Reading a Helical Minibinder Against Cytokinin Riboside 5'-Monophosphate Phosphoribohydrolase

The target is cytokinin riboside 5'-monophosphate phosphoribohydrolase, and the binder is a minibinder of 65 residues.

Target sequence: MGNSSTSDGSARRRPEEQQLGPVLRRRSQVQAGSTTDQRLLDSAGPSEWVHTDPWRVLRIQSEFIEGFGTLAELPPAISVFGSARTPAGSPEYEAGVRIGGALVEAGFAVITGGGPGAMEAANKGAREANGISVGLGIELPFEQGLNQHVDLGLNFRYFFVRKTMFVKYSQGFVVLPGGLGTLDELFEALTLVQTQKITRFPIVLFGSEYWSGLVDWLKNTVIAQGKASERDLYLFHVTDDVDEAIALVTKEVGK
Parent sequence at the start: SKEEAEKLFEELQEKLLEAFEESGDGDKEEVQKEMDRVKKMFKKVVDKLPDDLYFILKFFLKILQ

Structure prediction before any mutation:
Amino acid sequence: MGNSSTSDGSARRRPEEQQLGPVLRRRSQVQAGSTTDQRLLDSAGPSEWVHTDPWRVLRIQSEFIEGFGTLAELPPAISVFGSARTPAGSPEYEAGVRIGGALVEAGFAVITGGGPGAMEAANKGAREANGISVGLGIELPFEQGLNQHVDLGLNFRYFFVRKTMFVKYSQGFVVLPGGLGTLDELFEALTLVQTQKITRFPIVLFGSEYWSGLVDWLKNTVIAQGKASERDLYLFHVTDDVDEAIALVTKEVGK
Amino acid sequence: SKEEAEKLFEELQEKLLEAFEESGDGDKEEVQKEMDRVKKMFKKVVDKLPDDLYFILKFFLKILQ
């Protein structure tokens, strides 16, 4: 064991200047607020952070490789999102079970976030119909994050890698009532379809009573104030009927 | 192509190893073990998905310099 002294006098780097590709530089302090996920997603992040946390770069690389390798041979799939808090046996839970089963009967694998509640319900329905039940979970330090009905699972430390997998490997989304994580995935898909980064990607909101507030807000505030166009209301469908949800979310297959 | 993805992968691993040495993060045996694990995973995937791997690897190399 060496007895070398530790130097406390290391020079501090100046964080106020940043090159952001071809972007005009008026806000040199923006990089101070970035998370690790944000820096990697933005593509223009400073390379300096790699030298301070190469474990993160190595882990993100491995998550992409493992995600691609595990999911590449999946048959056509639909992701089902919803609340982690949906009580087992509730009407919403049972609708999730029916949706998962019906997707399998329609020839699709079912992908969820792998958590409890509505996600578990969809995985349960898929498994009971002898289909492929996939969970893309979040790594938890002290416990397994995947529900008991997931047959093929991955755990991600990085949300943006996980979000990439949902969009890349799904042919559309069925979105049950849910919280902020559900809304996050919904709006990512809506934005990708709106900007034509993906095409032929049906998005179905299940539960008209739950979703009516969001739809009304889009119409009466966002669109009314010119922040979006009326065409954006056609990026998704709303239904209360499981058979209709399946028909809507699978309508782009084959044609 | 597979060959292009393999070249970028090796280049990224070299830059990662350099970054580990400069930062002093982690035990060297642990770093090598994890990098070997990632290499094994890459070898399984690159035959089937060379273009997807090329894209993400090229992206990573741009942010490293």

Every structure and every binding effect described here is computed, not measured, and could be wrong.

The first mutant carries D25->A/L49->Y/F59->W. In the parent sequence, D25 lies in the loop between helices 1 and 2, close to the target's D53, so two negative charges sit near each other. L49, in the loop between helices 2 and 3, rests against the target's F68 and A72. F59, on helix 3, only grazes the target's L40. Predicted affinity is lower, and the parent sequence is kept. A25 now touches the target's P54, and the like-charge pair is gone, but Y49 reaches only A72 and W59 has no lasting contact. The loss of F68 as a partner for residue 49 may contribute, though the three replacements cannot be separated.

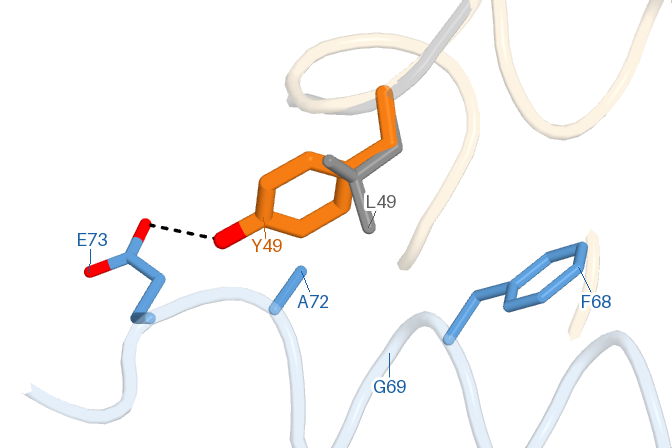
Close-up of L49->Y near the target's F68, G69, A72 and E73, with the old side chain in gray, the new one in orange and the target's residues in blue. Here and below, any dashes link polar atoms that lie close in one sampled model; a bond that most other predictions lack is treated as absent in the text.

The second mutant is A19->V/V38->I, which adds a little apolar bulk at two places. A19, on helix 1, sits against the target's P54; V38, on helix 2, touches the target's L58, Q61 and S62. The pair is predicted to weaken binding, so the parent sequence stands. Both new side chains keep the same target neighbors, and the binder's R37 even gains a salt bridge with the target's E66. Against that, the binder's L12 loses its contact with Q61. These contacts do not clearly explain the result.

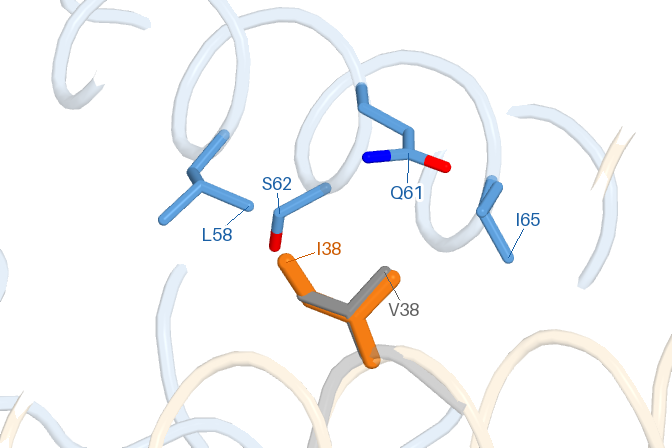
Close-up of V38->I beside the target's L58, Q61, S62 and I65.

Next comes Q13->R/F60->Y. Q13, on helix 1, hydrogen-bonds to the target's Q61. F60, on helix 3, lies among the target's V57, I60, Q61 and F64. The double mutant is predicted to be damaging, and neither replacement is kept. R13 finds no steady partner, and Y60 holds on to I60 alone. Elsewhere, E30 lets go of the target's W55 and K48 of its E73. One plausible reason is that tyrosine's hydroxyl adds polarity where the surroundings are largely apolar, but the lost hydrogen bond at position 13 could matter as much.

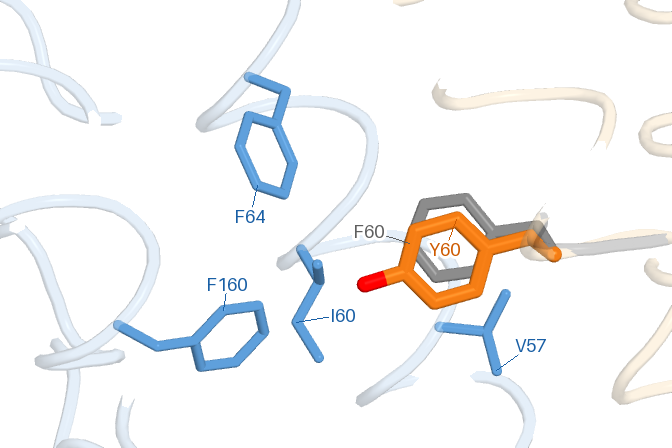
Close-up of F60->Y with the target's V57, I60, F64 and F160.

D25->P/E34->R returns to the first loop and adds a change on helix 2, where E34 touches the target's W55 and L58. D25 is still the residue near the target's D53. Predicted affinity is much lower, and the parent sequence remains in place. P25 makes no steady contact, yet R34 still touches both W55 and L58, so its own contacts do not account for the drop. The visible losses lie farther along: V38 leaves L58, while V45 and L53 both leave the target's I65. Which replacement is responsible remains open.

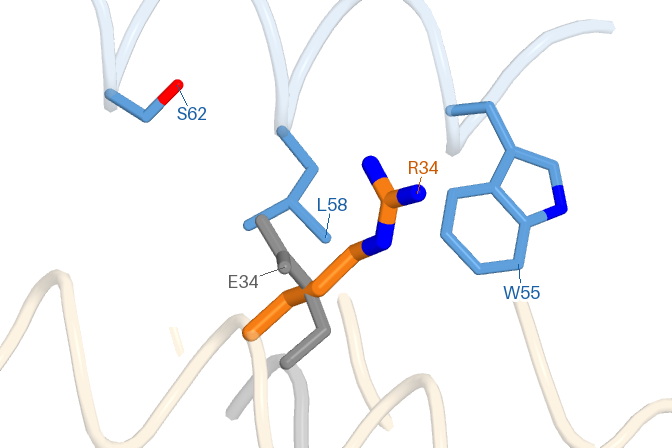
Close-up of E34->R near the target's W55, L58 and S62.

The mutant E30->Q/E34->L/L53->V changes two acidic residues on helix 2 and one leucine on helix 3. E30 touches the target's W55, E34 touches W55 and L58, and L53 rests on I65. Together the replacements are predicted to be severely damaging, and the parent sequence is retained. Q30 merely brushes the target's L20, W49 and W55. L34 exchanges W55 for L20 while keeping L58, and V53 only skims F68. V38 and M41 also lose contacts with L58 and S62, and V45 moves from I65 to F68, although R37 gains a salt bridge with E66. Valine is smaller than leucine, which may leave I65 poorly covered, but the trio is not resolved into its parts.

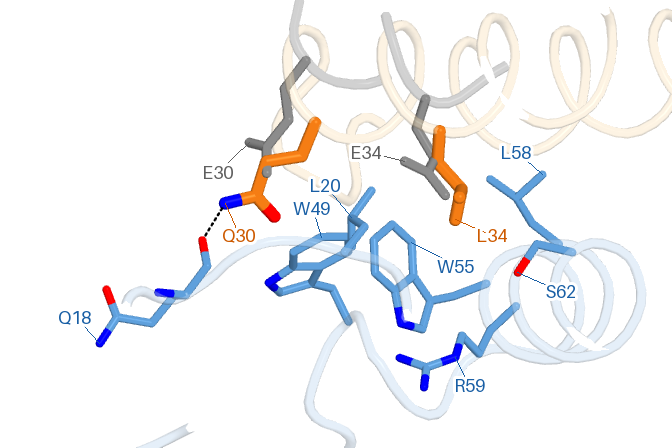
Close-up of E34->L and E30->Q with the target's Q18, L20, W49, W55, L58, R59 and S62.

Q13->R appears again in Q13->R/L53->M/I63->Q. Here Q13 supplies the hydrogen bond to the target's Q61, L53 covers I65, and I63, on helix 3, lightly touches L40. The mutant is predicted to bind far more weakly, and the parent sequence is unchanged. The model does not settle on a trustworthy placement for this binder, so there are no new contacts to interpret and no sound way to assign a cause.

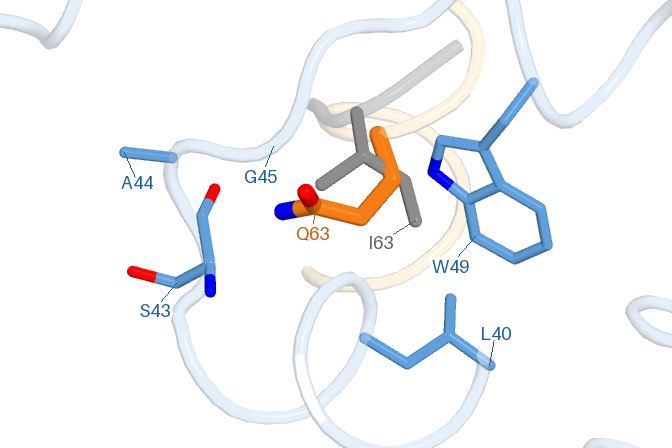
Close-up of I63->Q near the target's L40, S43, A44, G45 and W49.

I56->M/F60->R works entirely on helix 3. I56 sits against the target's F64 and F68, and F60 against V57, I60, Q61 and F64. Binding is predicted to weaken, and the parent sequence carries on. M56 keeps both phenylalanines, whereas R60 only grazes I60 and F160, and K48 loses E73. A charged side chain is probably a poor match for the mostly apolar surroundings that F60 occupied, though I56->M is not cleared by this comparison.

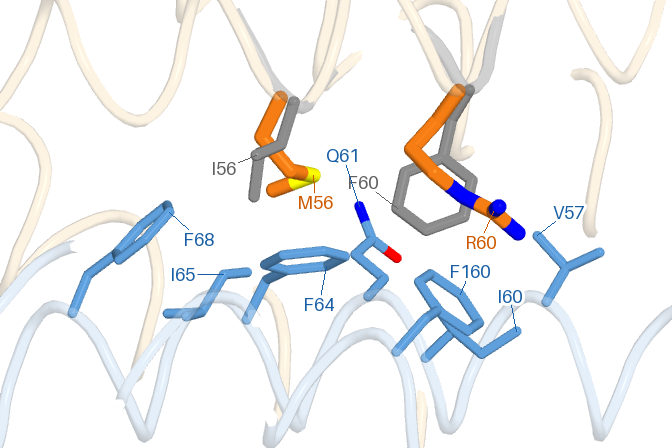
Close-up of F60->R and I56->M with the target's V57, I60, Q61, F64, I65, F68 and F160.

In E22->D/F42->H, the first replacement is on helix 1 at a residue with no steady target contact, and the second is on helix 2, where F42 leans on the target's I65. Predicted affinity is lower, so neither change is adopted. D22 remains without a partner, and H42 only skims I65. In addition, L53 shifts from I65 to F68, K48 loses E73, and L64 loses V50. Histidine is smaller and more polar than phenylalanine, which may suit the apolar I65 less well.

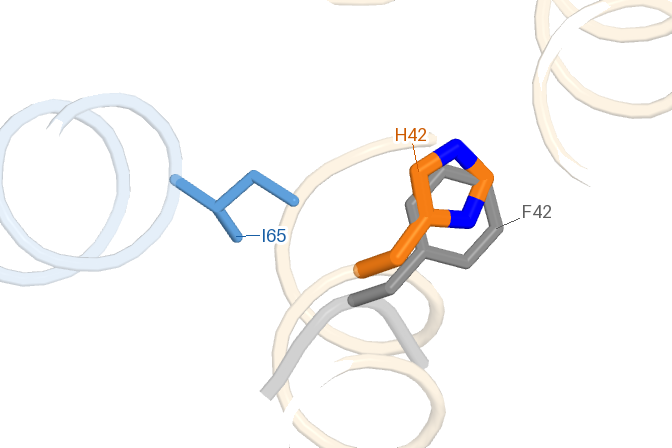
Close-up of F42->H beside the target's I65.

F20->L/L57->A trims two side chains. F20, near the end of helix 1, touches the target's P54, W55 and L58; L57, on helix 3, barely meets Q61. The trimmed mutant is predicted to bind much more weakly, and the parent sequence stays. L20 keeps P54 and W55 but loses L58, and A57 has no steady contact. The whole binder also shifts: E30 leaves W55 and L53 leaves I65, while R37 gains its salt bridge with E66. Lost size is a likely factor, but the shift and the paired edits prevent a finer assignment.

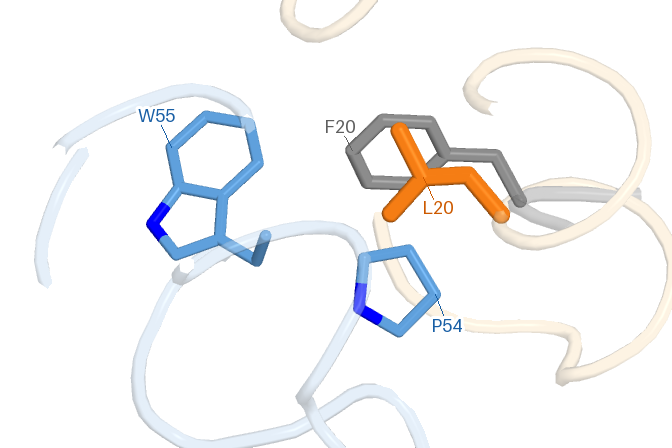
Close-up of F20->L near the target's P54 and W55.

The following mutant, E30->D/F60->L, shortens an acidic side chain on helix 2 and swaps an aromatic for a smaller apolar one on helix 3. E30 touches W55, and F60 touches V57, I60, Q61 and F64. This pair is predicted to be advantageous, and the mutant becomes the new parent sequence. D30 now only brushes W55, while L60 keeps V57, I60 and Q61. R37 gains a salt bridge with E66, but V38 loses L58, K48 loses E73 and L64 loses V50. Leucine's apolar character plausibly suits position 60, yet the contacts alone, with more lost than gained, do not fully explain the improvement.

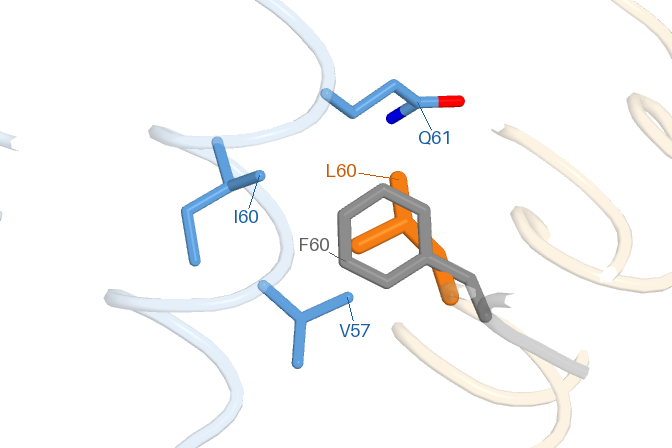
Close-up of F60->L with the target's V57, I60 and Q61.

Built on that parent, E34->R/L49->Y/F59->W combines replacements already seen in other company. In the current parent, E34 touches the target's L58, L49 touches F68, and F59 touches F160. The mutant is predicted to strengthen binding, and all three replacements are carried forward. R34 touches W55 as well as L58, and W59 stays on F160. Y49 meets F68, A72, K168 and Y169 and forms a hydrogen bond to Y169. The binder also shifts, bringing F9 to I65, M41 to G69 and V45 to F68, and moving D25 away from D53. Tyrosine offers both an aromatic ring and a polar group, which may help in this mixed setting, but credit belongs to the trio.

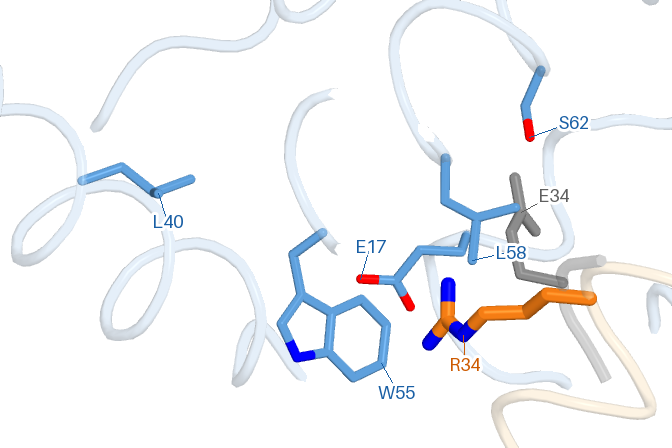
Close-up of E34->R near the target's E17, L40, W55, L58 and S62.

From this new parent, L12->Q/Q13->Y/R34->Y is made. L12, on helix 1, brushes V57 and Q61; Q13 keeps its hydrogen bond to Q61; R34 rests on W55 and L58. Predicted affinity falls sharply, and the parent sequence is kept. None of the three new residues has a steady target contact. The binder shifts, and M41 loses E66 while V45 loses F68. The broad loss of contact fits the prediction, but it cannot be pinned on any one replacement.

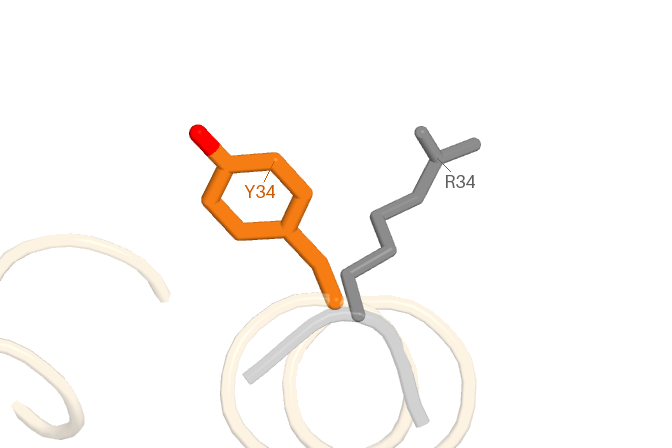
Close-up of R34->Y, with no target residue close enough to be drawn.

F42->M/K48->Y changes two positions on helix 2. F42 covers I65, and K48 hydrogen-bonds to the backbone of the target's A72. The mutant is predicted to be tolerated, with affinity about the same, and the parent sequence is not replaced. M42 still covers I65, and Y48 touches A72 and E73 and hydrogen-bonds to E73. Nearby, K44 gains contact with G69, a hydrogen bond to that residue's backbone and a salt bridge with E73. R34, M41 and D52 lose W55, E66 and F68 in turn, so gains and losses may roughly offset each other.

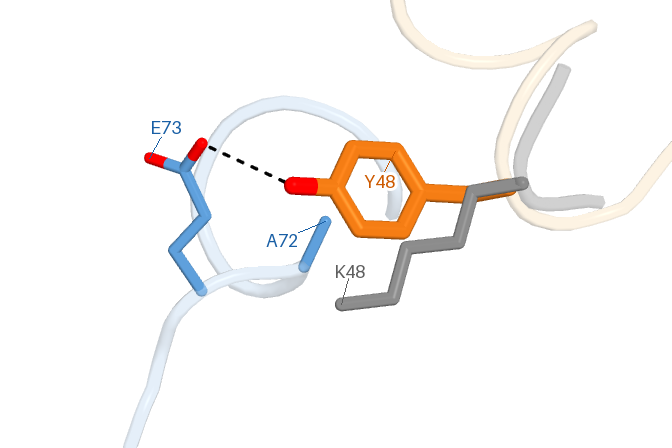
Close-up of K48->Y beside the target's A72 and E73.

R34->K/F42->Y keeps a positive charge at one position and an aromatic ring at the other. R34 touches W55 and L58; F42 touches I65. No real change in affinity is predicted, and the parent sequence remains. K34 keeps W55 but not L58, and Y42 keeps I65, while F9 loses I65 and L16 loses L58. Preserving charge and aromaticity may be why these substitutions are accommodated.

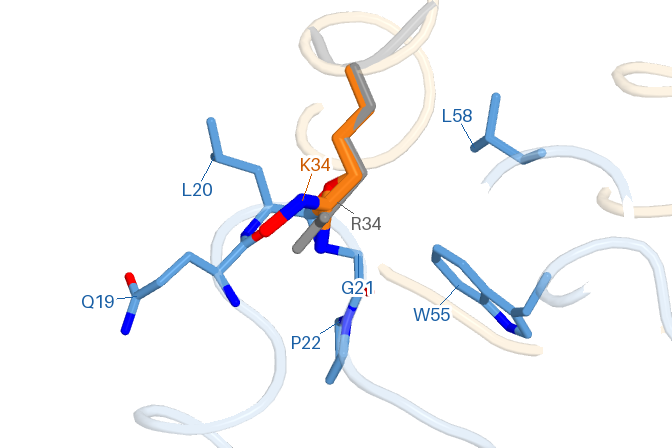
Close-up of R34->K with the target's Q19, L20, G21, P22, W55 and L58.

Three modest replacements come together in Q13->N/S23->T/D25->E. Q13 hydrogen-bonds to Q61, S23 at the end of helix 1 has no steady target contact, and D25 now brushes W55. The mutant is predicted to be neutral, so the parent sequence is retained. N13 keeps the hydrogen bond to Q61, T23 grazes P54, and E25 still brushes W55. The similar polarity and charge of the new residues fit this result.

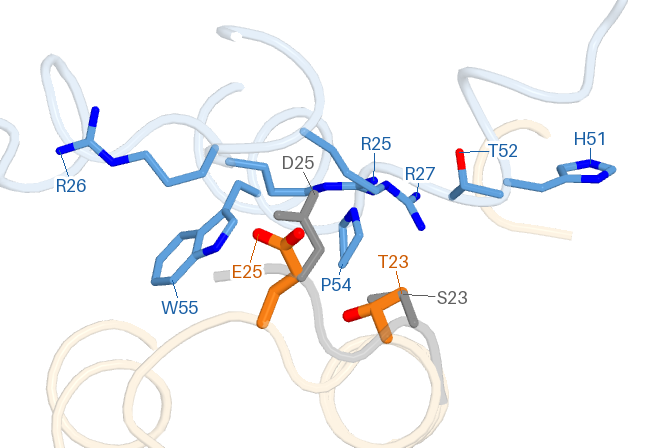
Close-up of D25->E and S23->T near the target's R25, R26, R27, H51, T52, P54 and W55.

In L16->A/Y49->H/I63->L, L16 on helix 1 touches P54, V57 and L58. Y49 touches F68, A72, K168 and Y169 and hydrogen-bonds to Y169, and I63 touches W49. The mutant is predicted to be strongly damaging, and none of its changes is carried forward. A16 keeps only L58. H49 keeps F68, K168 and the hydrogen bond to Y169, but loses A72. L63 moves to V57 and forms a backbone-to-backbone hydrogen bond with T52. L57 gains Q61, and Q65 uses its backbone to hydrogen-bond to H51, while R34 loses L58 and K48 loses its bond to the backbone of A72. Alanine's small size may leave the target's P54 and V57 less covered, though the other edits share the result.

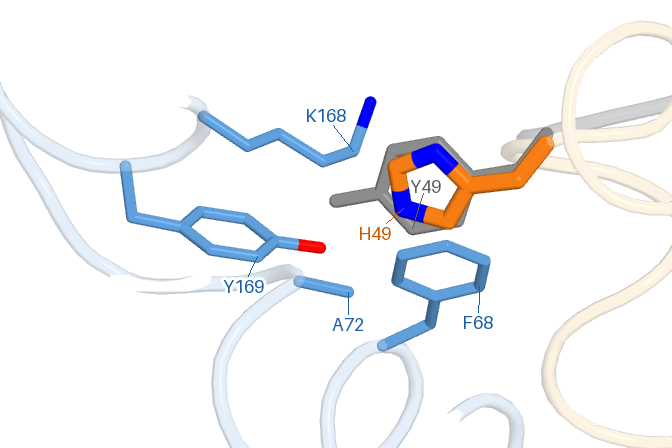
Close-up of Y49->H with the target's F68, A72, K168 and Y169.

R37->G/F42->Y/V45->R alters three residues of helix 2. R37 forms a salt bridge with E66, F42 covers I65, and V45 sits on F68. Predicted affinity is far lower, and the parent sequence holds. G37 has no steady contact, Y42 still covers I65, and R45 touches G69 instead of F68. The binder shifts: F9 and M41 lose I65, V38 loses S62, and M41 gains S62. Glycine cannot replace arginine's charge, so the missing salt bridge is one likely contributor, alongside the new charge at position 45.

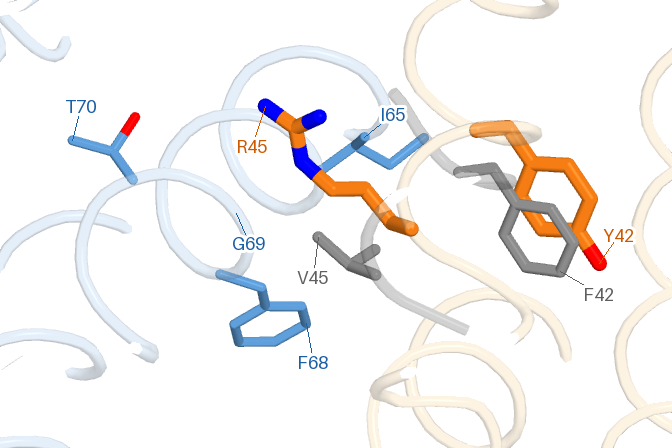
Close-up of V45->R and F42->Y near the target's I65, F68, G69 and T70.

The best design overall is therefore the E34->R/L49->Y/F59->W mutant built on E30->D/F60->L. Its predicted affinity is far higher than that of the starting sequence, and its modelled interface is a confident one.

Final sequence: SKEEAEKLFEELQEKLLEAFEESGDGDKEDVQKRMDRVKKMFKKVVDKYPDDLYFILKWLLKILQ

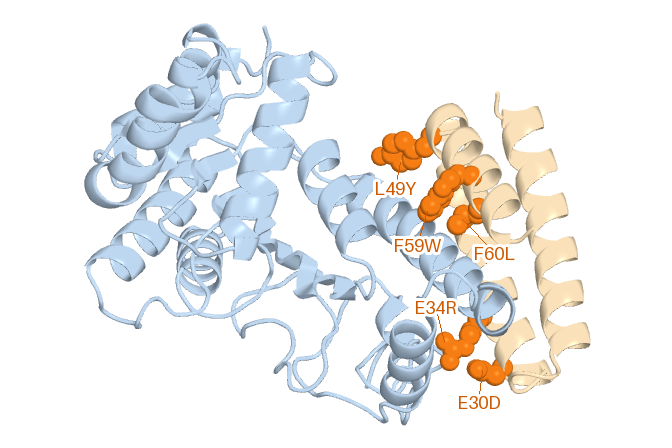
The whole final complex, with the target in pale blue, the binder in pale orange and the side chains that differ from the start as orange spheres.

What this target wants, according to the predictions, is a largely apolar surface with a few well-placed polar partners. On helix 1, L16 and F20 cover the target's P54 and L58, with V57 also met by L16 and W55 by F20. The predictions favor keeping their size, since the mutants that trim them fare much worse, always with other edits present. Position 13 favors a side chain that can hydrogen-bond to Q61: glutamine and asparagine do so, while arginine and tyrosine appear only in weaker mutants.

On helix 2, position 42 favors an apolar or aromatic residue over I65. Phenylalanine, methionine and tyrosine all keep that contact, and histidine largely loses it. Position 34 accepts arginine or lysine near W55 and L58 in the final background, but arginine also appears in a much weaker early mutant, so its value depends on context. R37 pairs with E66, and losing it coincides with a large predicted drop; yet several weaker mutants have this salt bridge, so it is not sufficient alone.

In the second loop, tyrosine at position 49 suits the neighborhood of F68, A72, K168 and Y169 in the final design, though it did not help in the first mutant. On helix 3, position 60 favors leucine against V57, I60 and Q61; tyrosine and arginine there accompany weaker predictions. L53 and I56 face the target's phenylalanines, and D52 forms a salt bridge with K168 that no mutant tests directly.

The things to avoid are charge or added polarity at position 60, shortened side chains at positions 16 and 20, and loss of the partner for Q61. Because every mutant combines replacements, these are leanings to test one at a time, not settled rules.